# Editing a helical minibinder against CutA

A glutamate on one helix of the target, flanked by alanines and met by two arginines from the starting binder, is the most distinctive residue of this site. The target is the divalent-cation tolerance protein CutA from Nitrobacteraceae, and the binder is an 81-residue minibinder that meets it with two helices. All structures and binding outcomes here are computed, and none has been measured.

Target sequence: MDQGEACVVMVTAPNKEEAERLAVATLEARLAACVQIQAITSHYWWDGKITSDAEQLLLFKTLPTKFAALRDLITSLHSYDTPEIIQLPVTAGAEKYLGWIRRETGA

Starting binder: GERLPPNDLAALQGYMRAAGMLERALDTGSIERALARNIQGAVQRYADRLQARAPFSYEQDREDMEEIKRRLAGVKRRLDQ

This is the structural model for those sequences.
Amino acid sequence: MDQGEACVVMVTAPNKEEAERLAVATLEARLAACVQIQAITSHYWWDGKITSDAEQLLLFKTLPTKFAALRDLITSLHSYDTPEIIQLPVTAGAEKYLGWIRRETGA
Amino acid sequence: GERLPPNDLAALQGYMRAAGMLERALDTGSIERALARNIQGAVQRYADRLQARAPFSYEQDREDMEEIKRRLAGVKRRLDQ
Repeated sequence: MDQGEACVVMVTAPNKEEAERLAVATLEARLAACVQIQAITSHYWWDGKITSDAEQLLLFKTLPTKFAALRDLITSLHSYDTPEIIQLPVTAGAEKYLGWIRRETGA
Repeated sequence: GERLPPNDLAALQGYMRAAGMLERALDTGSIERALARNIQGAVQRYADRLQARAPFSYEQDREDMEEIKRRLAGVKRRLDQ
């Protein structure tokens, strides 16, 4: 049985307009097959205080081999100096879905 | 004139950074040319859409867009070689 060859990249953005720009630009560049966007509330330490902000969470379905280019484009387009960009491996998945990810990212 | 609205200004600045990122990646050979071509095309389309829909009444914003277009065209020429 095939192991997962894909990854999910998690990114946060400050608002829906930027989230959509990141999603569509990276899809057009074939750096992801799918980008899901979810409104979230973030709580975090900043300047010695616990801060709360409304943000947008993006989940990119892509390949590990695309991560460096995806990270670089997101970093370039992102309004934050230090955006959250982290990669999570997909250890297994339905084969047709994984195949679709490979096809849409330039396989 | 008036600067672009904050979200459009952030987008403009992002396109400038993306052009620079492509230039550096090509200089160092750190990106596959097919991926660089896809990225260049996507950034070019987004820059064109912004230019078409936003009033560029502030001189620096106009100059930045012209620089973005110049750098993206240069990247495209390098990729076409």

Each variant is compared with the parent sequence, meaning the best design up to that point. Edits are always in the binder.

## 1. L35->Y + R45->K

With L35->Y + R45->K, predicted affinity decreases sharply. Both positions are on helix 2, where L35 rests against target L31 and K66, and R45 forms a salt bridge with target E28. The variant has no reliable modelled placement, so its contacts cannot show which edit is responsible.

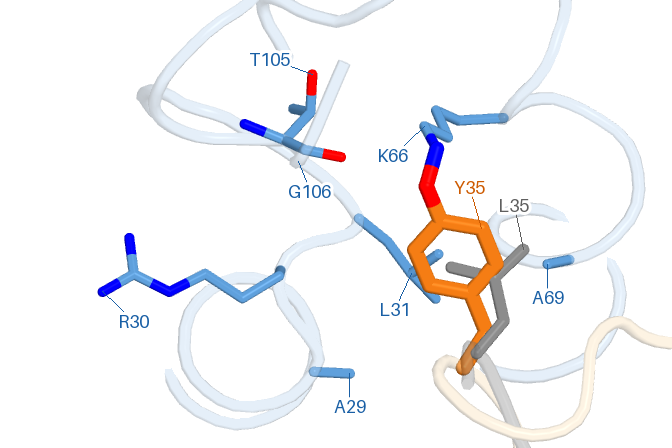
L35->Y, with the old side chain in gray, the new one in orange and target residues, including L31, K66 and A69, in blue. Each close-up shows one of several predicted models, with close polar atoms joined by dashes; the description keeps to bonds found in a majority of the models.

## 2. Q51->E + P55->D

Q51->E + P55->D leaves predicted binding essentially unchanged. Position 51 on helix 2 and position 55 in a loop make no lasting contact with CutA before or after, so the added negative charges have no obvious partner. Binder L35 picks up a contact with target A69, but the starting design remains the parent sequence.

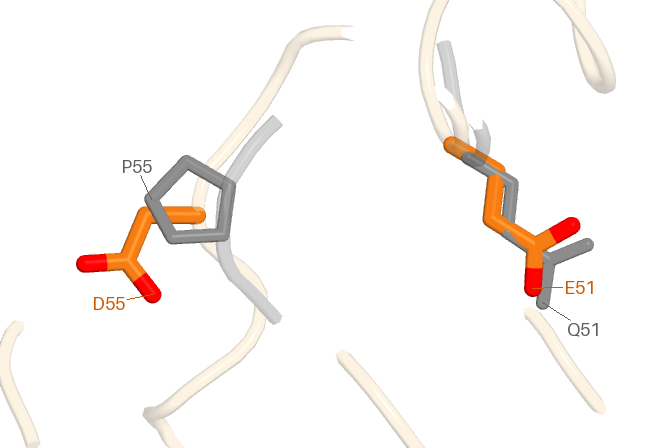
Q51->E + P55->D, with no target residue near enough to be drawn.

## 3. L35->D

L35->D scores far above the parent sequence and is carried forward. Leucine offers only nonpolar contact to target L31 and K66, whereas aspartate forms a salt bridge with K66. A short, polar side chain plausibly suits a spot beside a lysine better than a greasy one does.

Elsewhere, binder Y46 gains contact with target E28, and binder D8 is no longer close to the like charge of target E17. Two interactions are lost: the hydrogen bond from binder N7 to target N15, and the contact between binder Y15 and target R21.

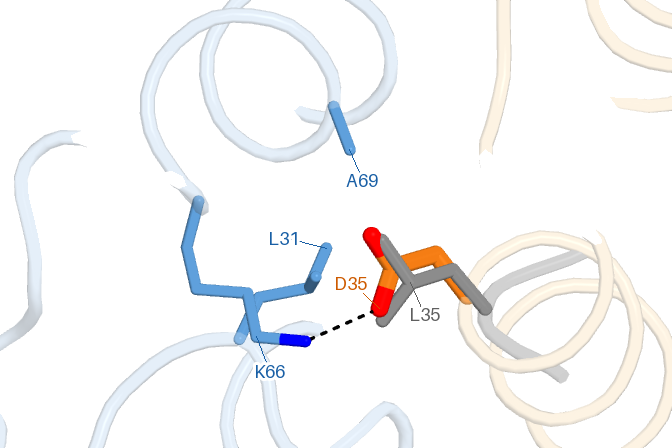
L35->D beside target L31, K66 and A69.

## 4. A42->H + R45->K

Predicted binding is greatly reduced by A42->H + R45->K. In the parent sequence, A42 on helix 2 lies against target E28 and A29, one turn from the R45 salt bridge to E28. No dependable complex emerges for the variant. Histidine may be too large for the alanine's space, although its effect cannot be separated from the lysine's.

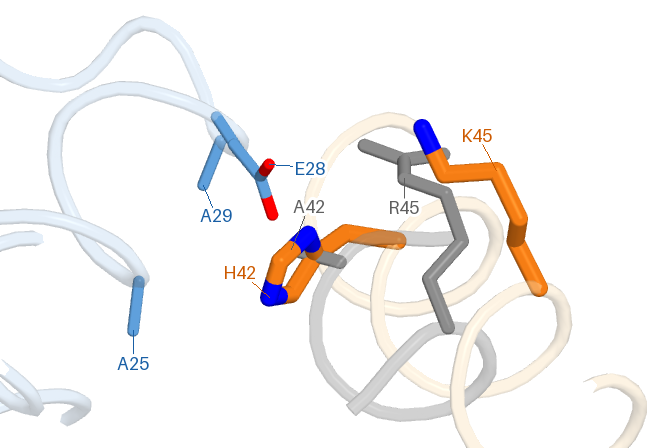
A42->H + R45->K with target A25, E28 and A29.

## 5. Q13->N

Q13->N scores level with the parent sequence and is not adopted here. The edit shortens an amide side chain on helix 1, and neither version holds a contact with CutA. Binder D8 is again near target E17, with no evident cost.

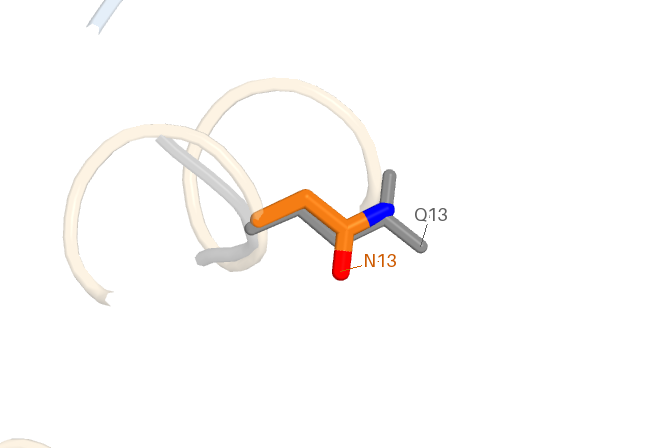
Q13->N, with no target residue within drawing range.

## 6. A11->K + A42->K

A11->K + A42->K brings a large decrease in predicted affinity. Binder A11 on helix 1 sits against target R21, and binder A42 against target E28 and A29. With both lysines present, the binder cannot be placed with confidence. Crowding at either position, or repulsion between the new K11 and target R21, could outweigh any attraction to E28.

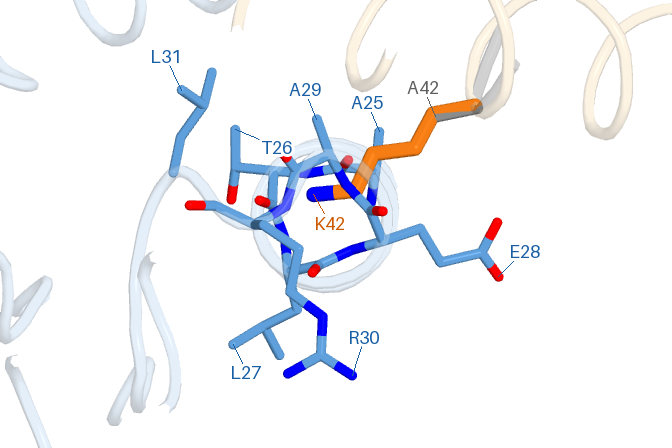
A42->K, laid onto the parent sequence's pose, near target A25, E28 and A29.

## 7. N38->Y

N38->Y scores far below the parent sequence. The asparagine on helix 2 touches target A29, and tyrosine keeps that contact while also reaching target R30. The contacts do not explain the drop, but they show that touching more of the target need not help.

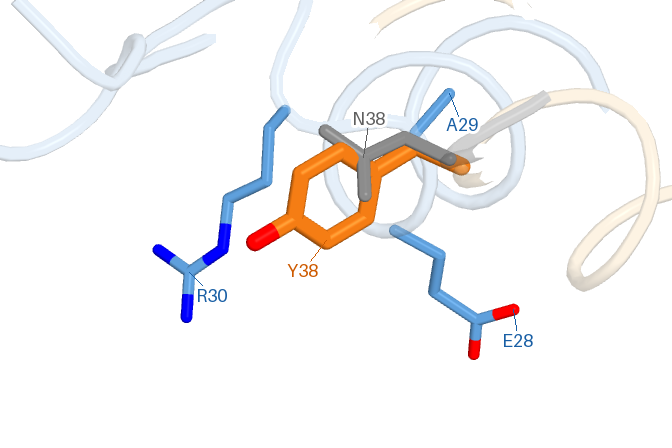
N38->Y alongside target E28, A29 and R30.

## 8. N7->Y + N38->F

For N7->Y + N38->F, predicted binding is strongly reduced. Binder N7 on helix 1 hydrogen-bonds to target E17 in the parent sequence, and binder N38 meets target A29. The variant finds no convincing bound arrangement. Together with variant 7, this suggests that aromatic rings are unwelcome at 38, though replacing the N7 amide may also matter.

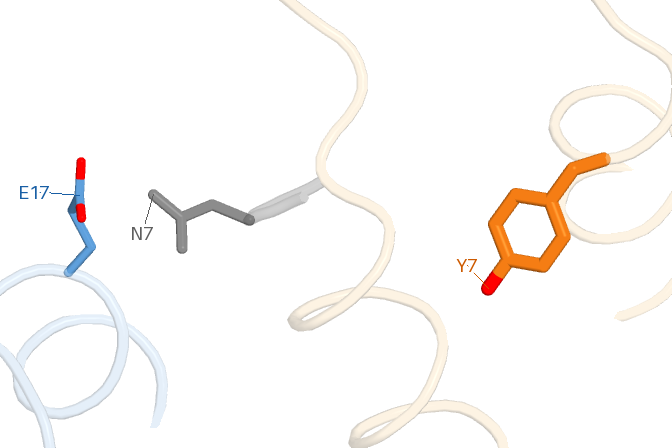
N7->Y, superimposed on the parent sequence's pose, with target E17.

## 9. G14->L + R45->K

Predicted affinity decreases steeply with G14->L + R45->K. Binder G14 on helix 1 only grazes target S76 and L77, while binder R45 pairs with target E28. The variant's placement is too uncertain to assign new contacts. Glycine may let the helix approach more closely than leucine allows, but the accompanying lysine leaves that unproven.

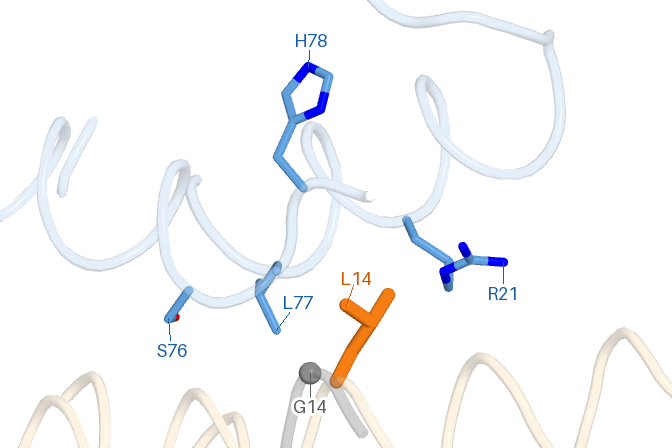
G14->L among target R21, S76, L77 and H78.

## 10. D35->F

D35->F scores far below the parent sequence. Phenylalanine removes the charge that pairs with target K66, and no well-defined complex is predicted. Because the edit stands alone, the loss belongs to position 35, where a bulky nonpolar ring seems to fit poorly.

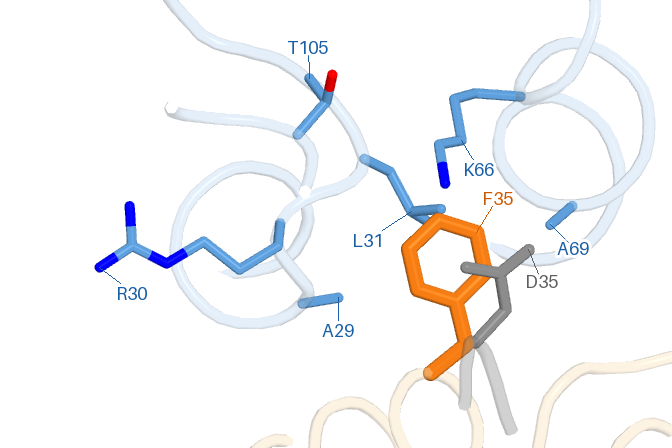
D35->F with nearby target residues including L31, K66 and A69.

## 11. M21->W + R45->M

M21->W + R45->M reduces predicted binding by a wide margin. On helix 1, tryptophan retains the methionine's contacts with target D72 and L73 and adds a hydrogen bond to D72. On helix 2, M45 still touches target E28 but cannot form a salt bridge.

Binder R49 also loses its salt bridge to E28 and binder Y46 its contact there, while binder N38 gains a hydrogen bond to the backbone of target A29. Leaving the glutamate without either charged partner is a plausible cost, as is the tryptophan's bulk.

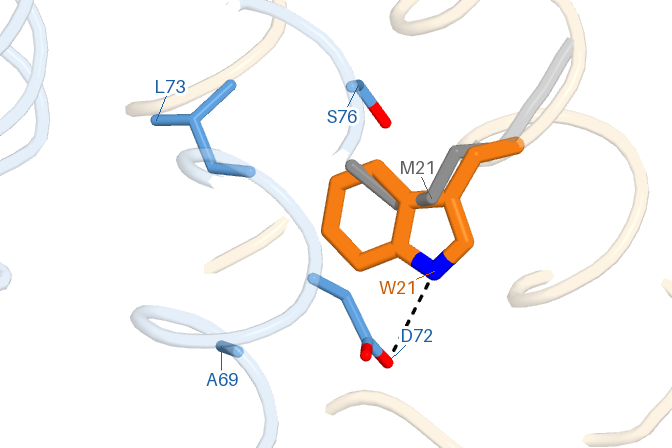
M21->W facing target A69, D72, L73 and S76.

## 12. D35->W

With D35->W, predicted affinity again decreases greatly. The aspartate that bridges to target K66 is gone, and the binder has no trustworthy position on CutA. Tryptophan thus behaves like phenylalanine, which hints that the tyrosine in variant 1 is also a liability.

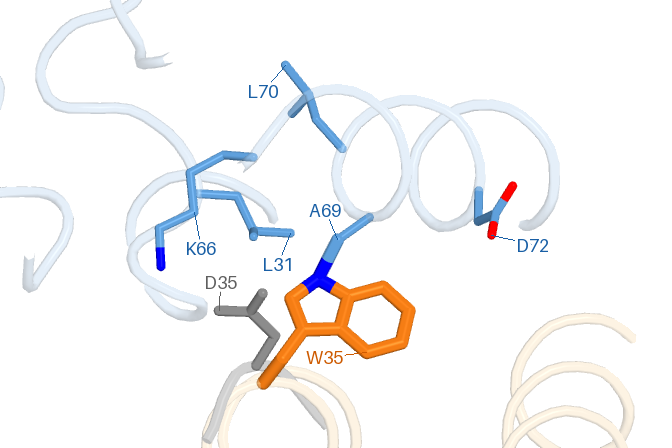
D35->W near target L31, K66, A69, L70 and D72.

## 13. Q13->N + Y46->Q

Predicted binding is greatly improved by Q13->N + Y46->Q, and both edits enter the parent sequence. Position 13 still has no steady partner, and Q13->N alone is neutral in variant 5, so the gain most likely comes from position 46 on helix 2.

Tyrosine there lies across target V24, A25 and E28. Glutamine keeps the A25 contact and hydrogen-bonds to the backbone of target R21. A slimmer, flexible amide probably fits this helix surface better than a broad ring does.

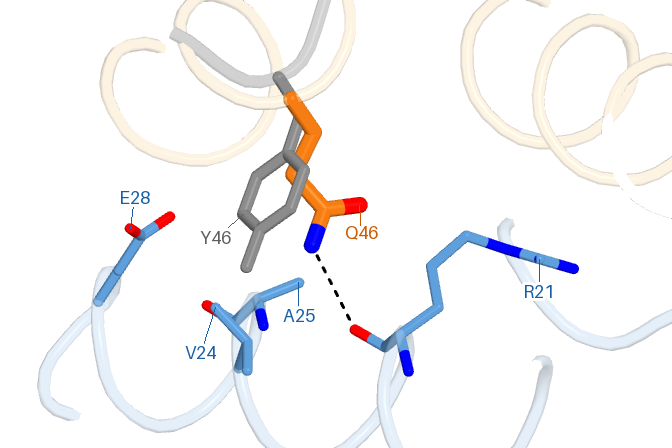
Y46->Q against target R21, V24, A25 and E28.

## 14. I39->W + R49->N

I39->W + R49->N scores far below the new parent sequence. Binder I39 on helix 2 nestles against target L31 and L73, a good nonpolar match. Tryptophan keeps L73 but trades L31 for target A69 and D72, and binder N38 gains contact with target R30. Further along the helix, asparagine at 49 gives up the salt bridge to target E28 and has no lasting contact. Either the altered packing or the lost charge could account for the result.

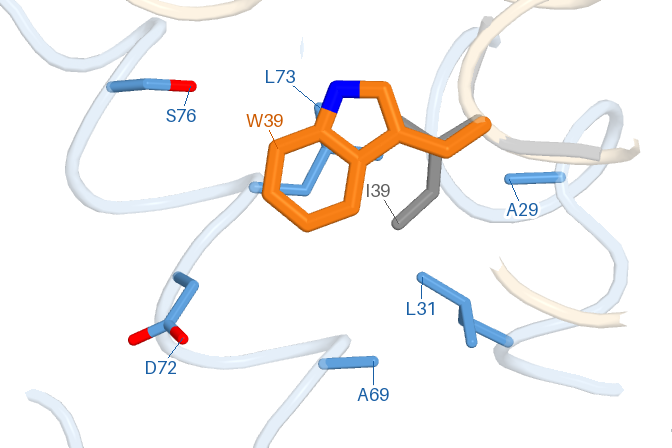
I39->W with target residues including L31, A69, D72 and L73.

## 15. G14->V + R45->K

G14->V + R45->K causes a large reduction in predicted binding. Valine presses on target L77 where glycine only brushes it, and lysine makes only faint contact with target E28 in place of the salt bridge. Binder Q46 also loses its hydrogen bond to the target R21 backbone. Extra bulk at 14 may shift the binder, consistent with variant 9, but both variants also carry R45->K.

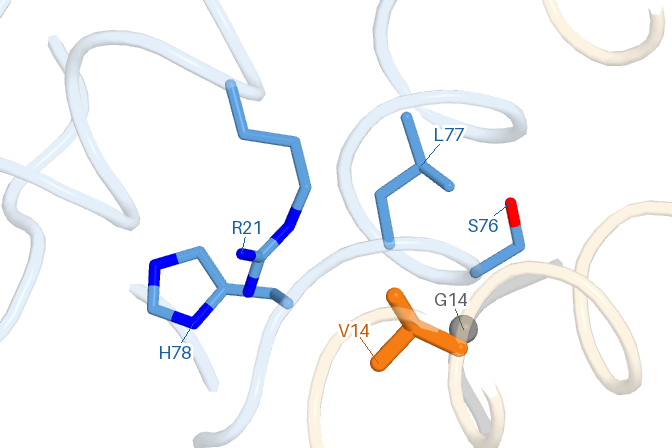
G14->V next to target R21, S76, L77 and H78.

## 16. D35->T

Predicted binding is about unchanged with D35->T, and the parent sequence keeps aspartate. At this stage D35 bridges to target K66 and touches target A69, whereas threonine only skims those two and target L31. The salt bridge therefore appears dispensable here. Being small and polar is the explanation that best fits every residue tried at 35.

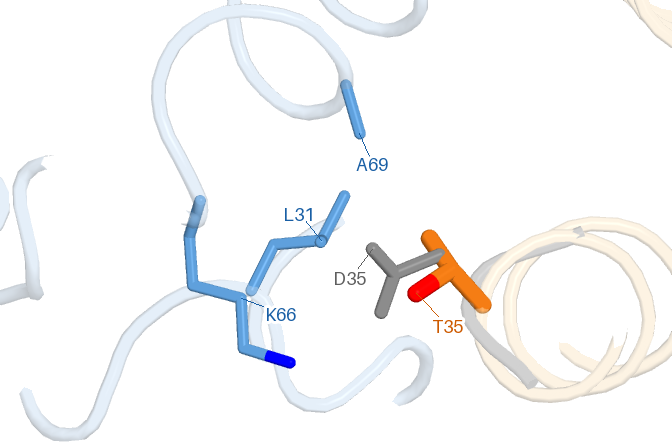
D35->T with target L31, K66 and A69.

## 17. R45->Q

R45->Q scores about the same as the parent sequence and is not carried forward. The salt bridge to target E28 gives way to a marginal contact, perhaps tolerated because binder R49 still pairs with that glutamate. This cautions against blaming position 45 for the earlier losses, each of which involves a second edit.

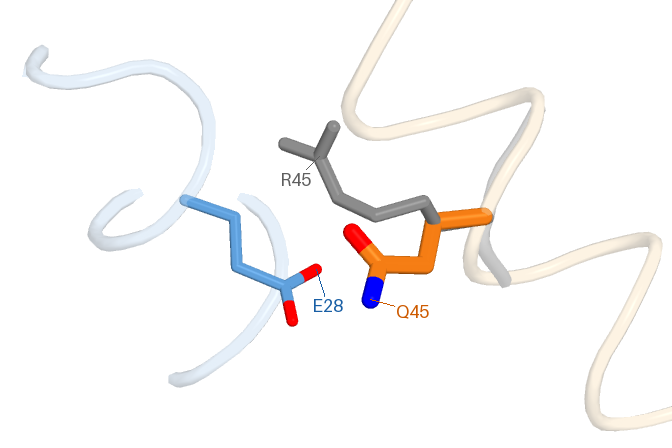
R45->Q opposite target E28.

## The resulting design and what CutA favors

The best design carries Q13->N + L35->D + Y46->Q. It scores far above the starting binder, and its interface is predicted with confidence.

Final binder: GERLPPNDLAALNGYMRAAGMLERALDTGSIERADARNIQGAVQRQADRLQARAPFSYEQDREDMEEIKRRLAGVKRRLDQ

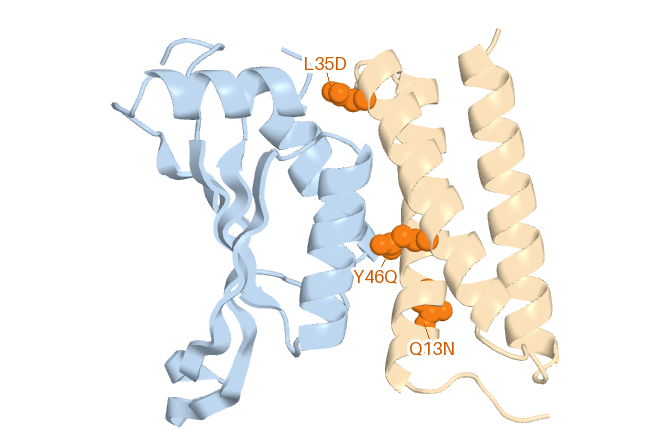
The whole final complex, with CutA in pale blue, the binder in pale orange and the side chains that differ from the start as orange spheres.

The predictions most clearly favor two features on helix 2: a small polar residue at 35, aspartate or threonine, beside target K66, and glutamine at 46, reaching the backbone of target R21. Between them, binder I39 supplies aliphatic contact with target L31 and L73, while binder N38 and A42 sit close to target A29. Binder R45 and R49 both pair with target E28, although glutamine serves at 45 when R49 is present.

On helix 1, the modelled interface uses N7 to hydrogen-bond with target E17, and the binder's R17 to hydrogen-bond with the backbone of target S76 and H78. Binder A11, Y15 and M21 rest against target R21, L77 and D72, respectively.

The predictions argue against aromatic residues at binder positions 35 and 38. On the weaker evidence of paired edits, they also favor keeping 11, 14 and 42 small, avoiding tryptophan at 21 and 39, retaining R49, and treating lysine at 45 with caution.